The target is a bacterial response regulator, or possibly one domain of it.

Target sequence: MKKILIVDDSVSIANAMRRALESLRYEVETLHESATFFDGRVTAFDPDLLILDINMPRFDGFYVLEMAKKINTCPRAKFLMCSTKIFEQDLNRARSLGADDFLIKPFNAAELTAKISALIGPP

Starting nanobody (VHH) sequence: EVQLVESGGGLVQTGGSLRLSCTASGSLSRFDLLGWYRQVPGTQYELVAGIVSDGSTLYEDSVKGRFTISRDNAKNTLYLQMNSLKPEDTGMYYCAGLDKRLRRYSWGQGTQVTVSS

Computed backbone of the complex, before any changes:
């Protein structure tokens, strides 16, 4: 079963994504506080995909991506960056840090599912 | 398994300083990330400051400019210099690191920091 971690400070958005992906038989966990990303639970979960929101307090999504890559916290994971607004400079920065793809809010379940399937395949 | 032991916590007034120490039973090079965590309500720990194996450092926004993380590899010791302390900094502080071989965290037992107004 493929494992997906959703890191987003919006509980409602994270829960909507979790419901859609669990209905497709992915194993899903959510994390709403970026400062707890590095406390060992993400390493223990060992996700196949991180859906990582960019605009978060404490540690933003770029910082989480950069550090997760440096310490190899999610060695098998693909990184799908997620944001309501993104400039070309932000896209280039995320790619240089190792992001695999982007998803711009708002999106529907079909758009989310298509991105997930392209990155990690079926559950 | 590398053991981590913290010291240096205590009671200090607002605006004061403390220096936390964390001594490892083996080389600090064993860790991909070695840092200081503060316990929050529930079962979660927030990273306050850390050092990555390449020497780069990371700081949570509320402590930037006030806290400095450093290490002495010869003494297998990690430090946190805490300046301009505020009551919000009160908490149990843990030294912890991601063991690069075991791929799991080693945790100390914690040291209490209390900042009085």

Every structure and every effect on binding described here is a computational prediction, not a measurement.

## Trial 1: Y105F

Applied to the starting design, Y105F is predicted to strongly disfavor binding. Binder Y105, in CDR3, hydrogen-bonds to the backbone of target F38 and rests against target F38, D39 and G40. Phenylalanine keeps the ring but lacks the hydroxyl, and the variant cannot be placed reliably on the target. This suggests that the hydroxyl is an important anchor. The starting design remains the current lead.

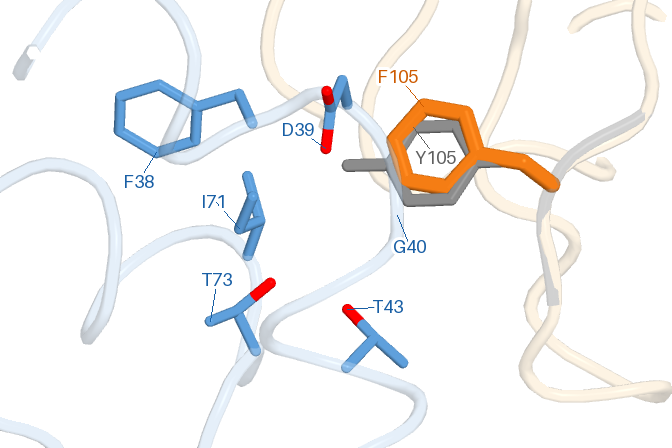
Y105F overlaid on the starting pose near target F38, D39 and G40, with the old side chain gray, the new one orange and target residues blue. Only one of the repeated predictions is pictured each time, with dashes for its possible hydrogen bonds; the discussion ignores those that don't recur across predictions.

## Trial 2: D99L

Binding is computed for D99L, which helps. Neither aspartate nor leucine at this CDR3 position keeps a consistent contact with the target, so contacts do not explain the gain. An indirect effect on loop shape or charge is possible. D99L joins the current lead.

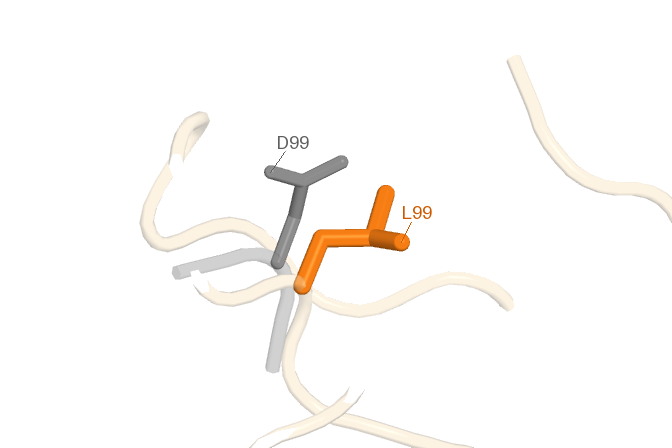
D99L on the binder, with no target residue near enough to draw.

## Trial 3: L58Q+R103F+Y105F

L58Q+R103F+Y105F on the binder: predicted binding sharply down against the current lead. In the lead, CDR2 residue L58 lies against target M67, while CDR3 residue R103 hydrogen-bonds to the backbone of target I71 and N72, and Y105 to that of target F38. The variant has no dependable binding geometry. Phenylalanine side chains cannot supply those bonds, but Y105F is already damaging alone, so the share of the other mutations is unclear. None is kept.

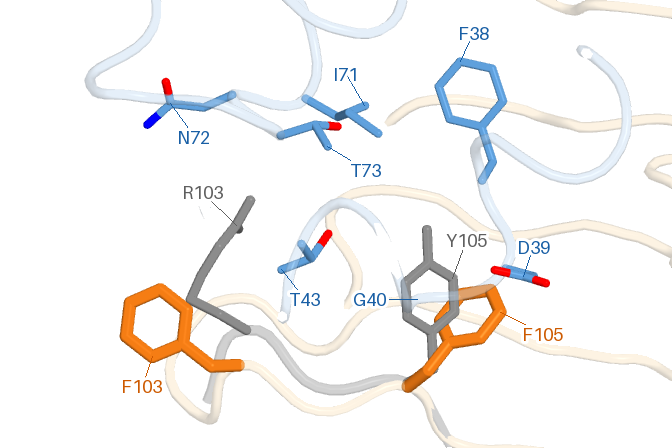
R103F and Y105F overlaid on the lead's pose, near target F38, G40, I71 and N72.

## Trial 4: R103F

What R103F produces is much weaker predicted binding. The binder's arginine donates hydrogen bonds to the backbone of target I71 and N72, and with phenylalanine in its place the complex settles into no clear arrangement. This end of a target helix appears to suit a long polar donor better than a hydrophobic ring. The current lead keeps R103.

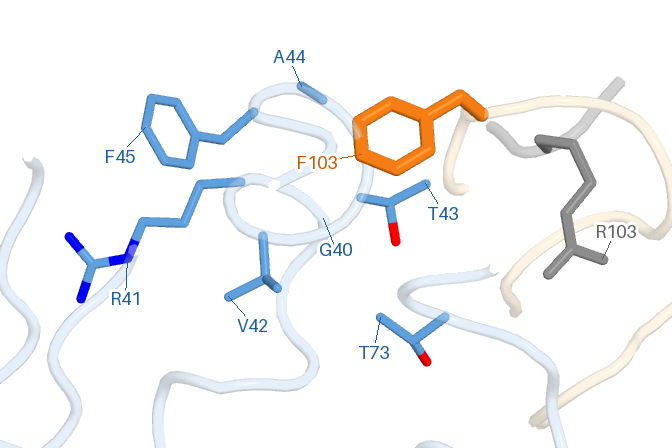
R103F overlaid on the lead's pose, with target G40 through F45 and T73.

## Trial 5: D54N+L58I+Y105E

In the modelled complex, the D54N+L58I+Y105E variant binds far less favorably than the current lead. Its placement is too uncertain to read new contacts. D54N neutralizes the CDR2 side of a salt bridge with target K70, and L58I reshapes the side chain beside target M67. Y105E replaces the hydrogen-bonding ring with an acid that target D39 might repel. Any of these could contribute, and all are dropped.

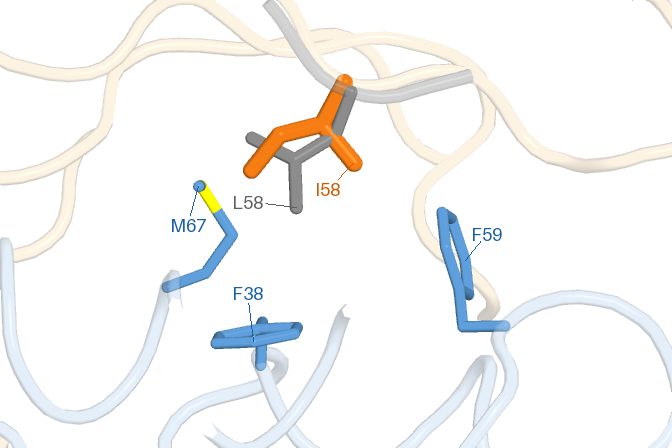
L58I overlaid on the lead's pose, with target F38, F59 and M67.

## Trial 6: D32K+L33F

What D32K+L33F does is boost predicted binding. In CDR1, D32 only grazes target I71, whereas K32 lies against it, plausibly through its longer aliphatic stem. Binder L33 contacts target F38 and I71, while F33 retains only I71. Binder R103 also loses its bond to the target I71 backbone, so that bond seems dispensable. Neither mutation can be credited separately, and both enter the current lead.

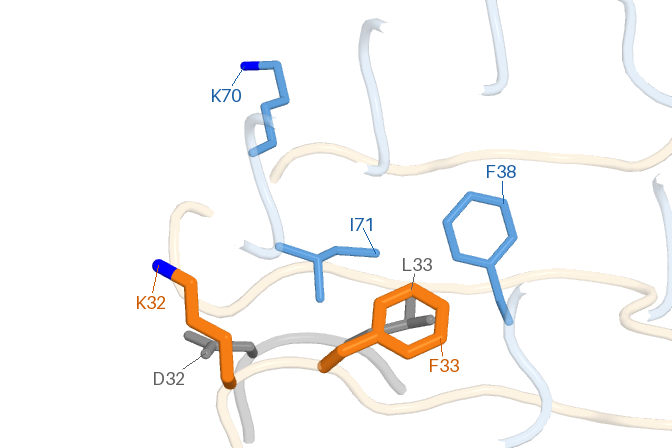
D32K and L33F beside target F38, K70 and I71.

## Trial 7: S56T+L58M

Applied to the current lead, S56T+L58M is predicted to favor binding. In CDR2, S56 touches and hydrogen-bonds to target K70, while T56 gives up the bond and sits against both K70 and M67. Binder M58 keeps the leucine's contacts with target F59, Y63 and M67 and also reaches target F38. A backbone hydrogen bond from binder Y59 to target Y63 disappears. Better coverage of this hydrophobic patch may outweigh the lost polar contacts. Both mutations are carried forward.

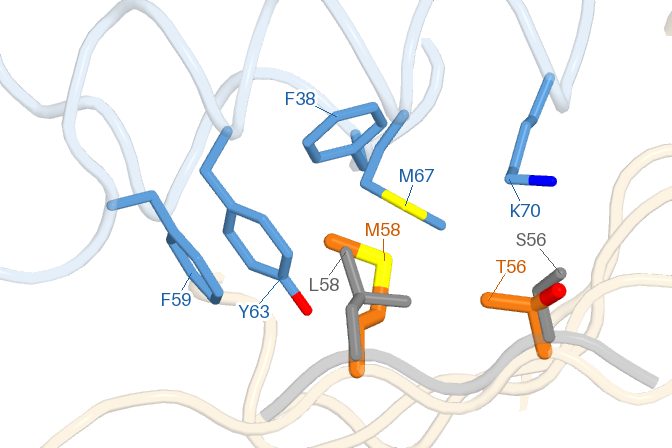
S56T and L58M with target F38, F59, Y63, M67 and K70.

## Trial 8: R103S+Y105L

Binding is computed for R103S+Y105L, which hurts it badly. Binder R103 bonds to the target N72 backbone and contacts target P75, but S103 merely brushes target T43. Binder L105 leans on target D39, without the tyrosine's bond to the target F38 backbone or its contact with G40. Losing both CDR3 backbone anchors is a likely cause. The current lead is unchanged.

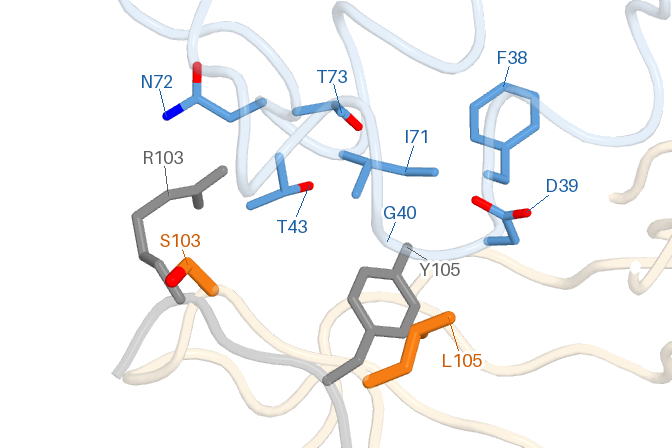
R103S and Y105L with target F38, D39, G40, T43 and N72.

## Trial 9: Y59H+L98S

Y59H+L98S on the binder: predicted binding down against the current lead. CDR2 position 59 skims target F59 and Y63 as either tyrosine or histidine. In CDR3, S98 loses the leucine's faint contacts with target T43 and I71. Elsewhere, binder Y105 gains contact with target F38, but binder R103 loses its bond to target N72. L98 may help position CDR3, although this pair does not isolate it. Neither mutation is kept.

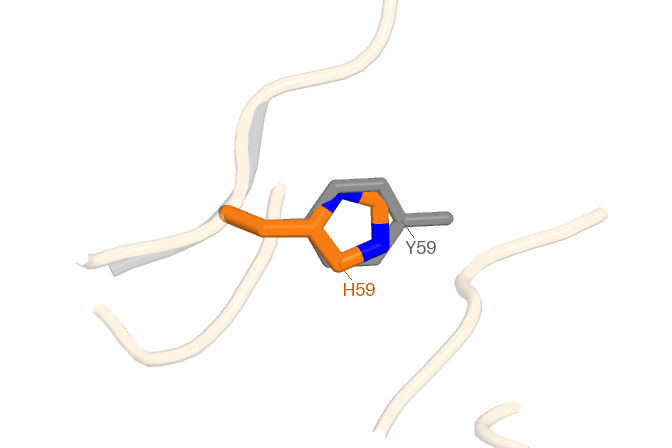
Y59H on the binder, with no target residue within drawing range.

## Trial 10: K32P+Y105A

K32P+Y105A produces much weaker predicted binding. Binder P32 still meets target I71, as the lysine does. Binder A105 hardly reaches target D39 and G40, and the bond to the target F38 backbone is gone. Framework Y37 also stops resting against target F38. New contacts, including binder F33 with target F38 and binder V52 with target I71, apparently fail to compensate. The current lead stands.

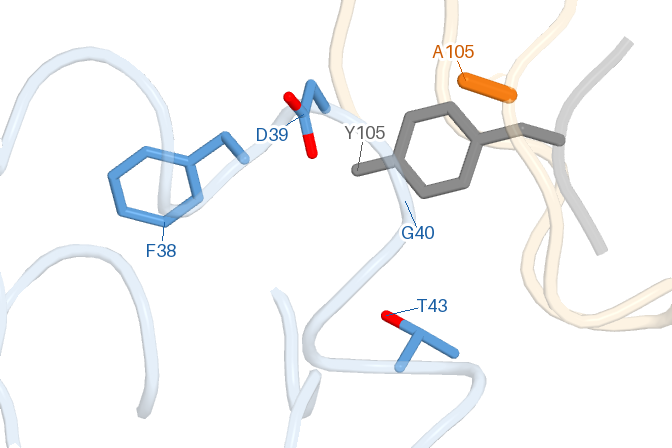
Y105A near target F38, D39, G40 and T43.

## Trial 11: K32V+T56D

In the modelled complex, the K32V+T56D variant binds less favorably than the current lead. Binder V32 preserves the contact with target I71. Binder D56 forms a salt bridge with target K70 but gives up the threonine's close fit against M67 and K70. Since binder D54 already pairs with that lysine, another acid may add too little to repay the loss, though K32V could also contribute. Both are discarded.

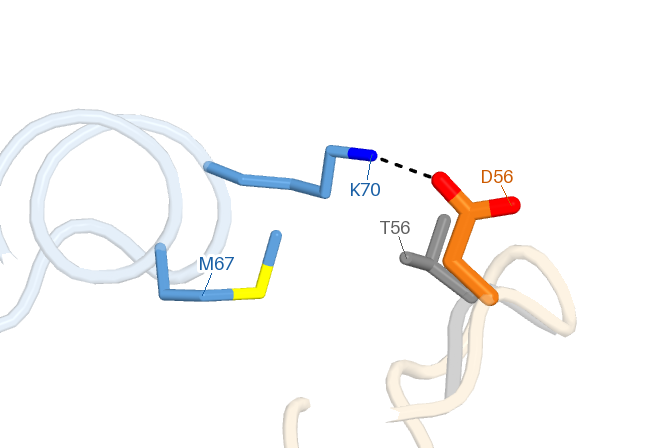
T56D next to target M67 and K70.

## Trial 12: S53D+Y105N

What S53D+Y105N does is greatly reduce predicted binding. CDR2 position 53 has no lasting target contact before or after. Binder N105 loses the tyrosine's hold on target F38 and G40, and framework D61 comes away from target R58. Asparagine can donate a hydrogen bond, but is probably too short to deliver it here. The current lead stays as it is.

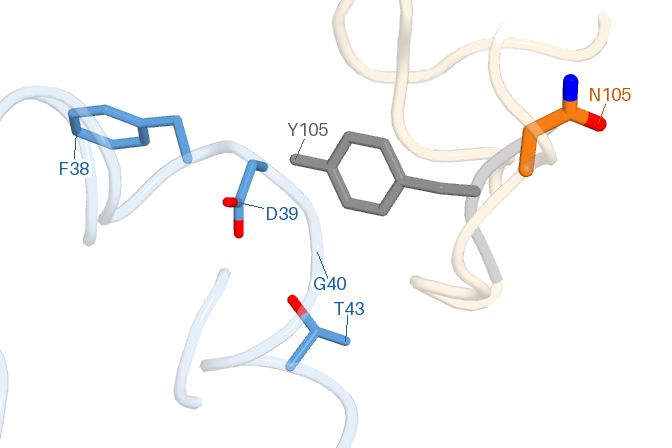
Y105N with target F38, D39, G40 and T43.

## Trial 13: T56Y+Y59F+Y105F

Applied to the current lead, T56Y+Y59F+Y105F is predicted to disfavor binding. Binder Y56 still covers target M67 and K70, and binder position 59 remains peripheral. Binder F105 lies against target D39 and G40 without bonding to the target F38 backbone, which again points to the missing hydroxyl. The penalty is milder than in trial 1, perhaps because of the improved lead or the accompanying mutations. None is adopted.

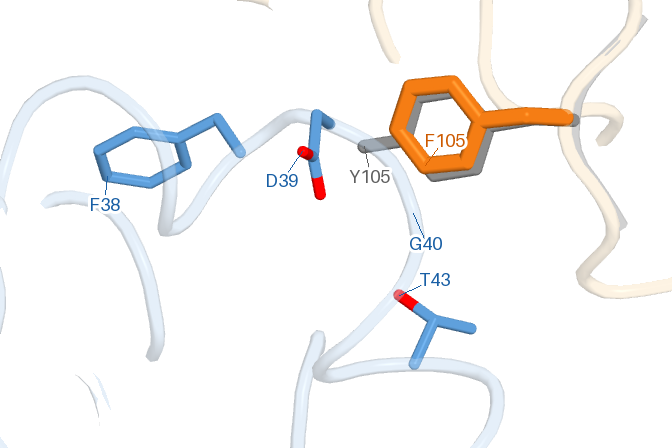
Y105F beside target F38, D39, G40 and T43.

## Trial 14: F33L+L34I+R101I

Binding is computed for F33L+L34I+R101I, which helps. Binder position 33 returns to leucine and still contacts target I71, so a ring is not required there. Positions 34 in CDR1 and 101 in CDR3 make no sustained target contact in either form.

The new contacts appear elsewhere: binder V52 meets target I71, binder Y45 makes a backbone hydrogen bond to target D39, and binder D61 bonds backbone to backbone with target R58. The nanobody may be seated a little differently, but the responsible mutation is unknown. All three enter the current lead.

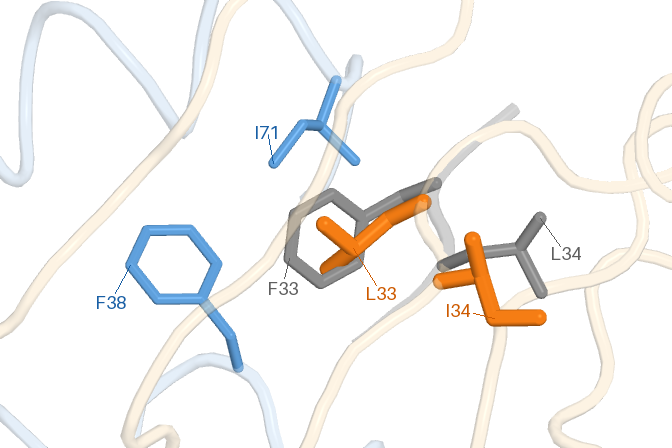
F33L and L34I with target F38 and I71.

## Trial 15: T56Q+R103G

T56Q+R103G on the binder: predicted binding down against the current lead. Binder Q56 stays against target M67 and hydrogen-bonds to target K70. Binder G103 has no side chain to reach the target N72 backbone and only grazes target T43. The new CDR2 bond seemingly does not make up for the lost CDR3 bond. Neither mutation is retained.

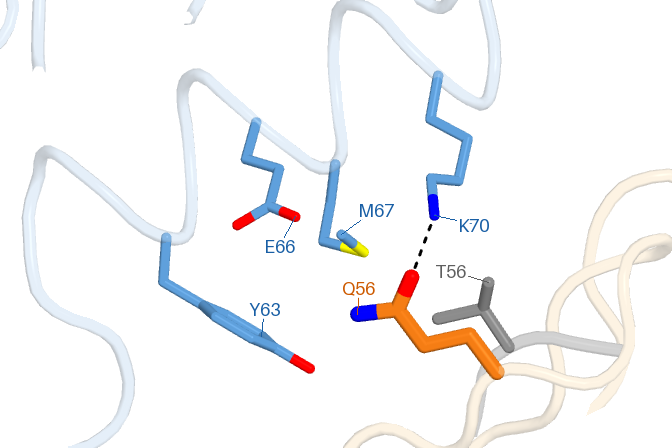
T56Q among target Y63, E66, M67 and K70.

## Trial 16: T57V+R103E

T57V+R103E produces far weaker predicted binding. CDR2 position 57 lightly touches target Y63 either way. Binder E103 loses the bond to the target N72 backbone and just brushes target T43. Binder Y45 also loses its bond to target D39, although binder L33 gains contact with target F38. The charge reversal is the likelier cause, since a carboxylate cannot donate to a backbone carbonyl. The current lead is kept.

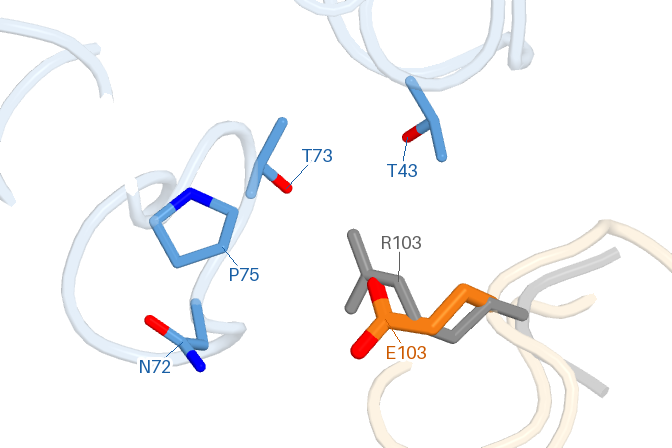
R103E near target T43, N72, T73 and P75.

## Trial 17: L98K

In the modelled complex, the L98K variant binds less favorably than the current lead. Binder L98 skims target I71, and K98 makes only glancing contacts with target T43, I71 and N72. Binder R103 gains a bond to the target T43 backbone and a salt bridge with target D46, while binder V52 and T56 stop resting against target K70. The polar gains in CDR3 may come at the expense of the CDR2 fit. L98K is not carried forward.

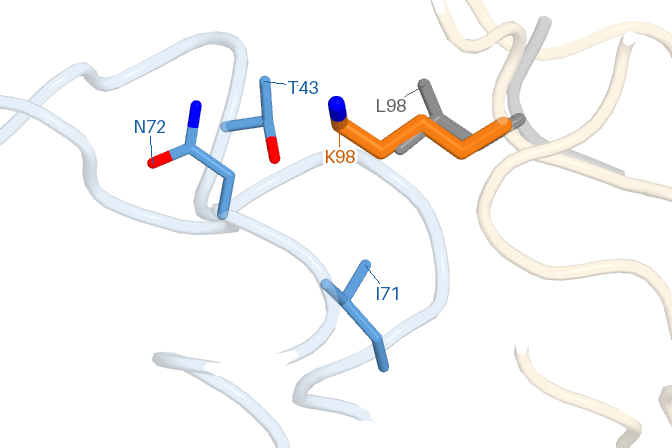
L98K with target T43, I71 and N72.

## Final design

The best design is the lead from trial 14, which carries D32K+L34I+S56T+L58M+D99L+R101I. It is predicted to bind far better than the starting design, and its interface is modelled with confidence.

Final sequence: EVQLVESGGGLVQTGGSLRLSCTASGSLSRFKLIGWYRQVPGTQYELVAGIVSDGTTMYEDSVKGRFTISRDNAKNTLYLQMNSLKPEDTGMYYCAGLLKILRRYSWGQGTQVTVSS

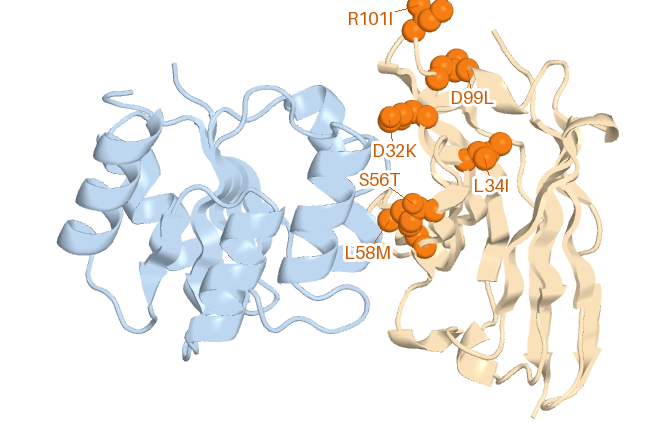
The whole final complex, with the target pale blue, the binder pale orange and side chains that differ from the start as orange spheres.

## What the predictions favor

In CDR3, the predictions favor long side chains that donate hydrogen bonds to the target's backbone: Y105 to target F38, and R103 to target N72. Every variant that replaces either fares worse.

Over the target's hydrophobic patch of F38, Y63, M67 and I71, they favor nonpolar contact from binder M58, T56, V52, L33 and probably the stem of K32, with binder D54 pairing with target K70 alongside. Hydrophobic residues away from the interface also feature: binder L99 helps alone, while I34 and I101 are tested only in combination.

The binder's framework carries much of the remaining interface, though no trial mutates it. Its aromatic Y37, Y45 and W107 engage the target's F38–D39 loop, L47 lies against target F38 and F59, and acidic E46 and E60 form salt bridges with target R58.

The predictions argue against replacing binder R103 or Y105 and against lysine at position 98. From combined mutations, they more tentatively disfavor serine at 98 and aspartate at 56. A new salt bridge that costs nonpolar contact along target M67 and K70 appears to be a trade to avoid.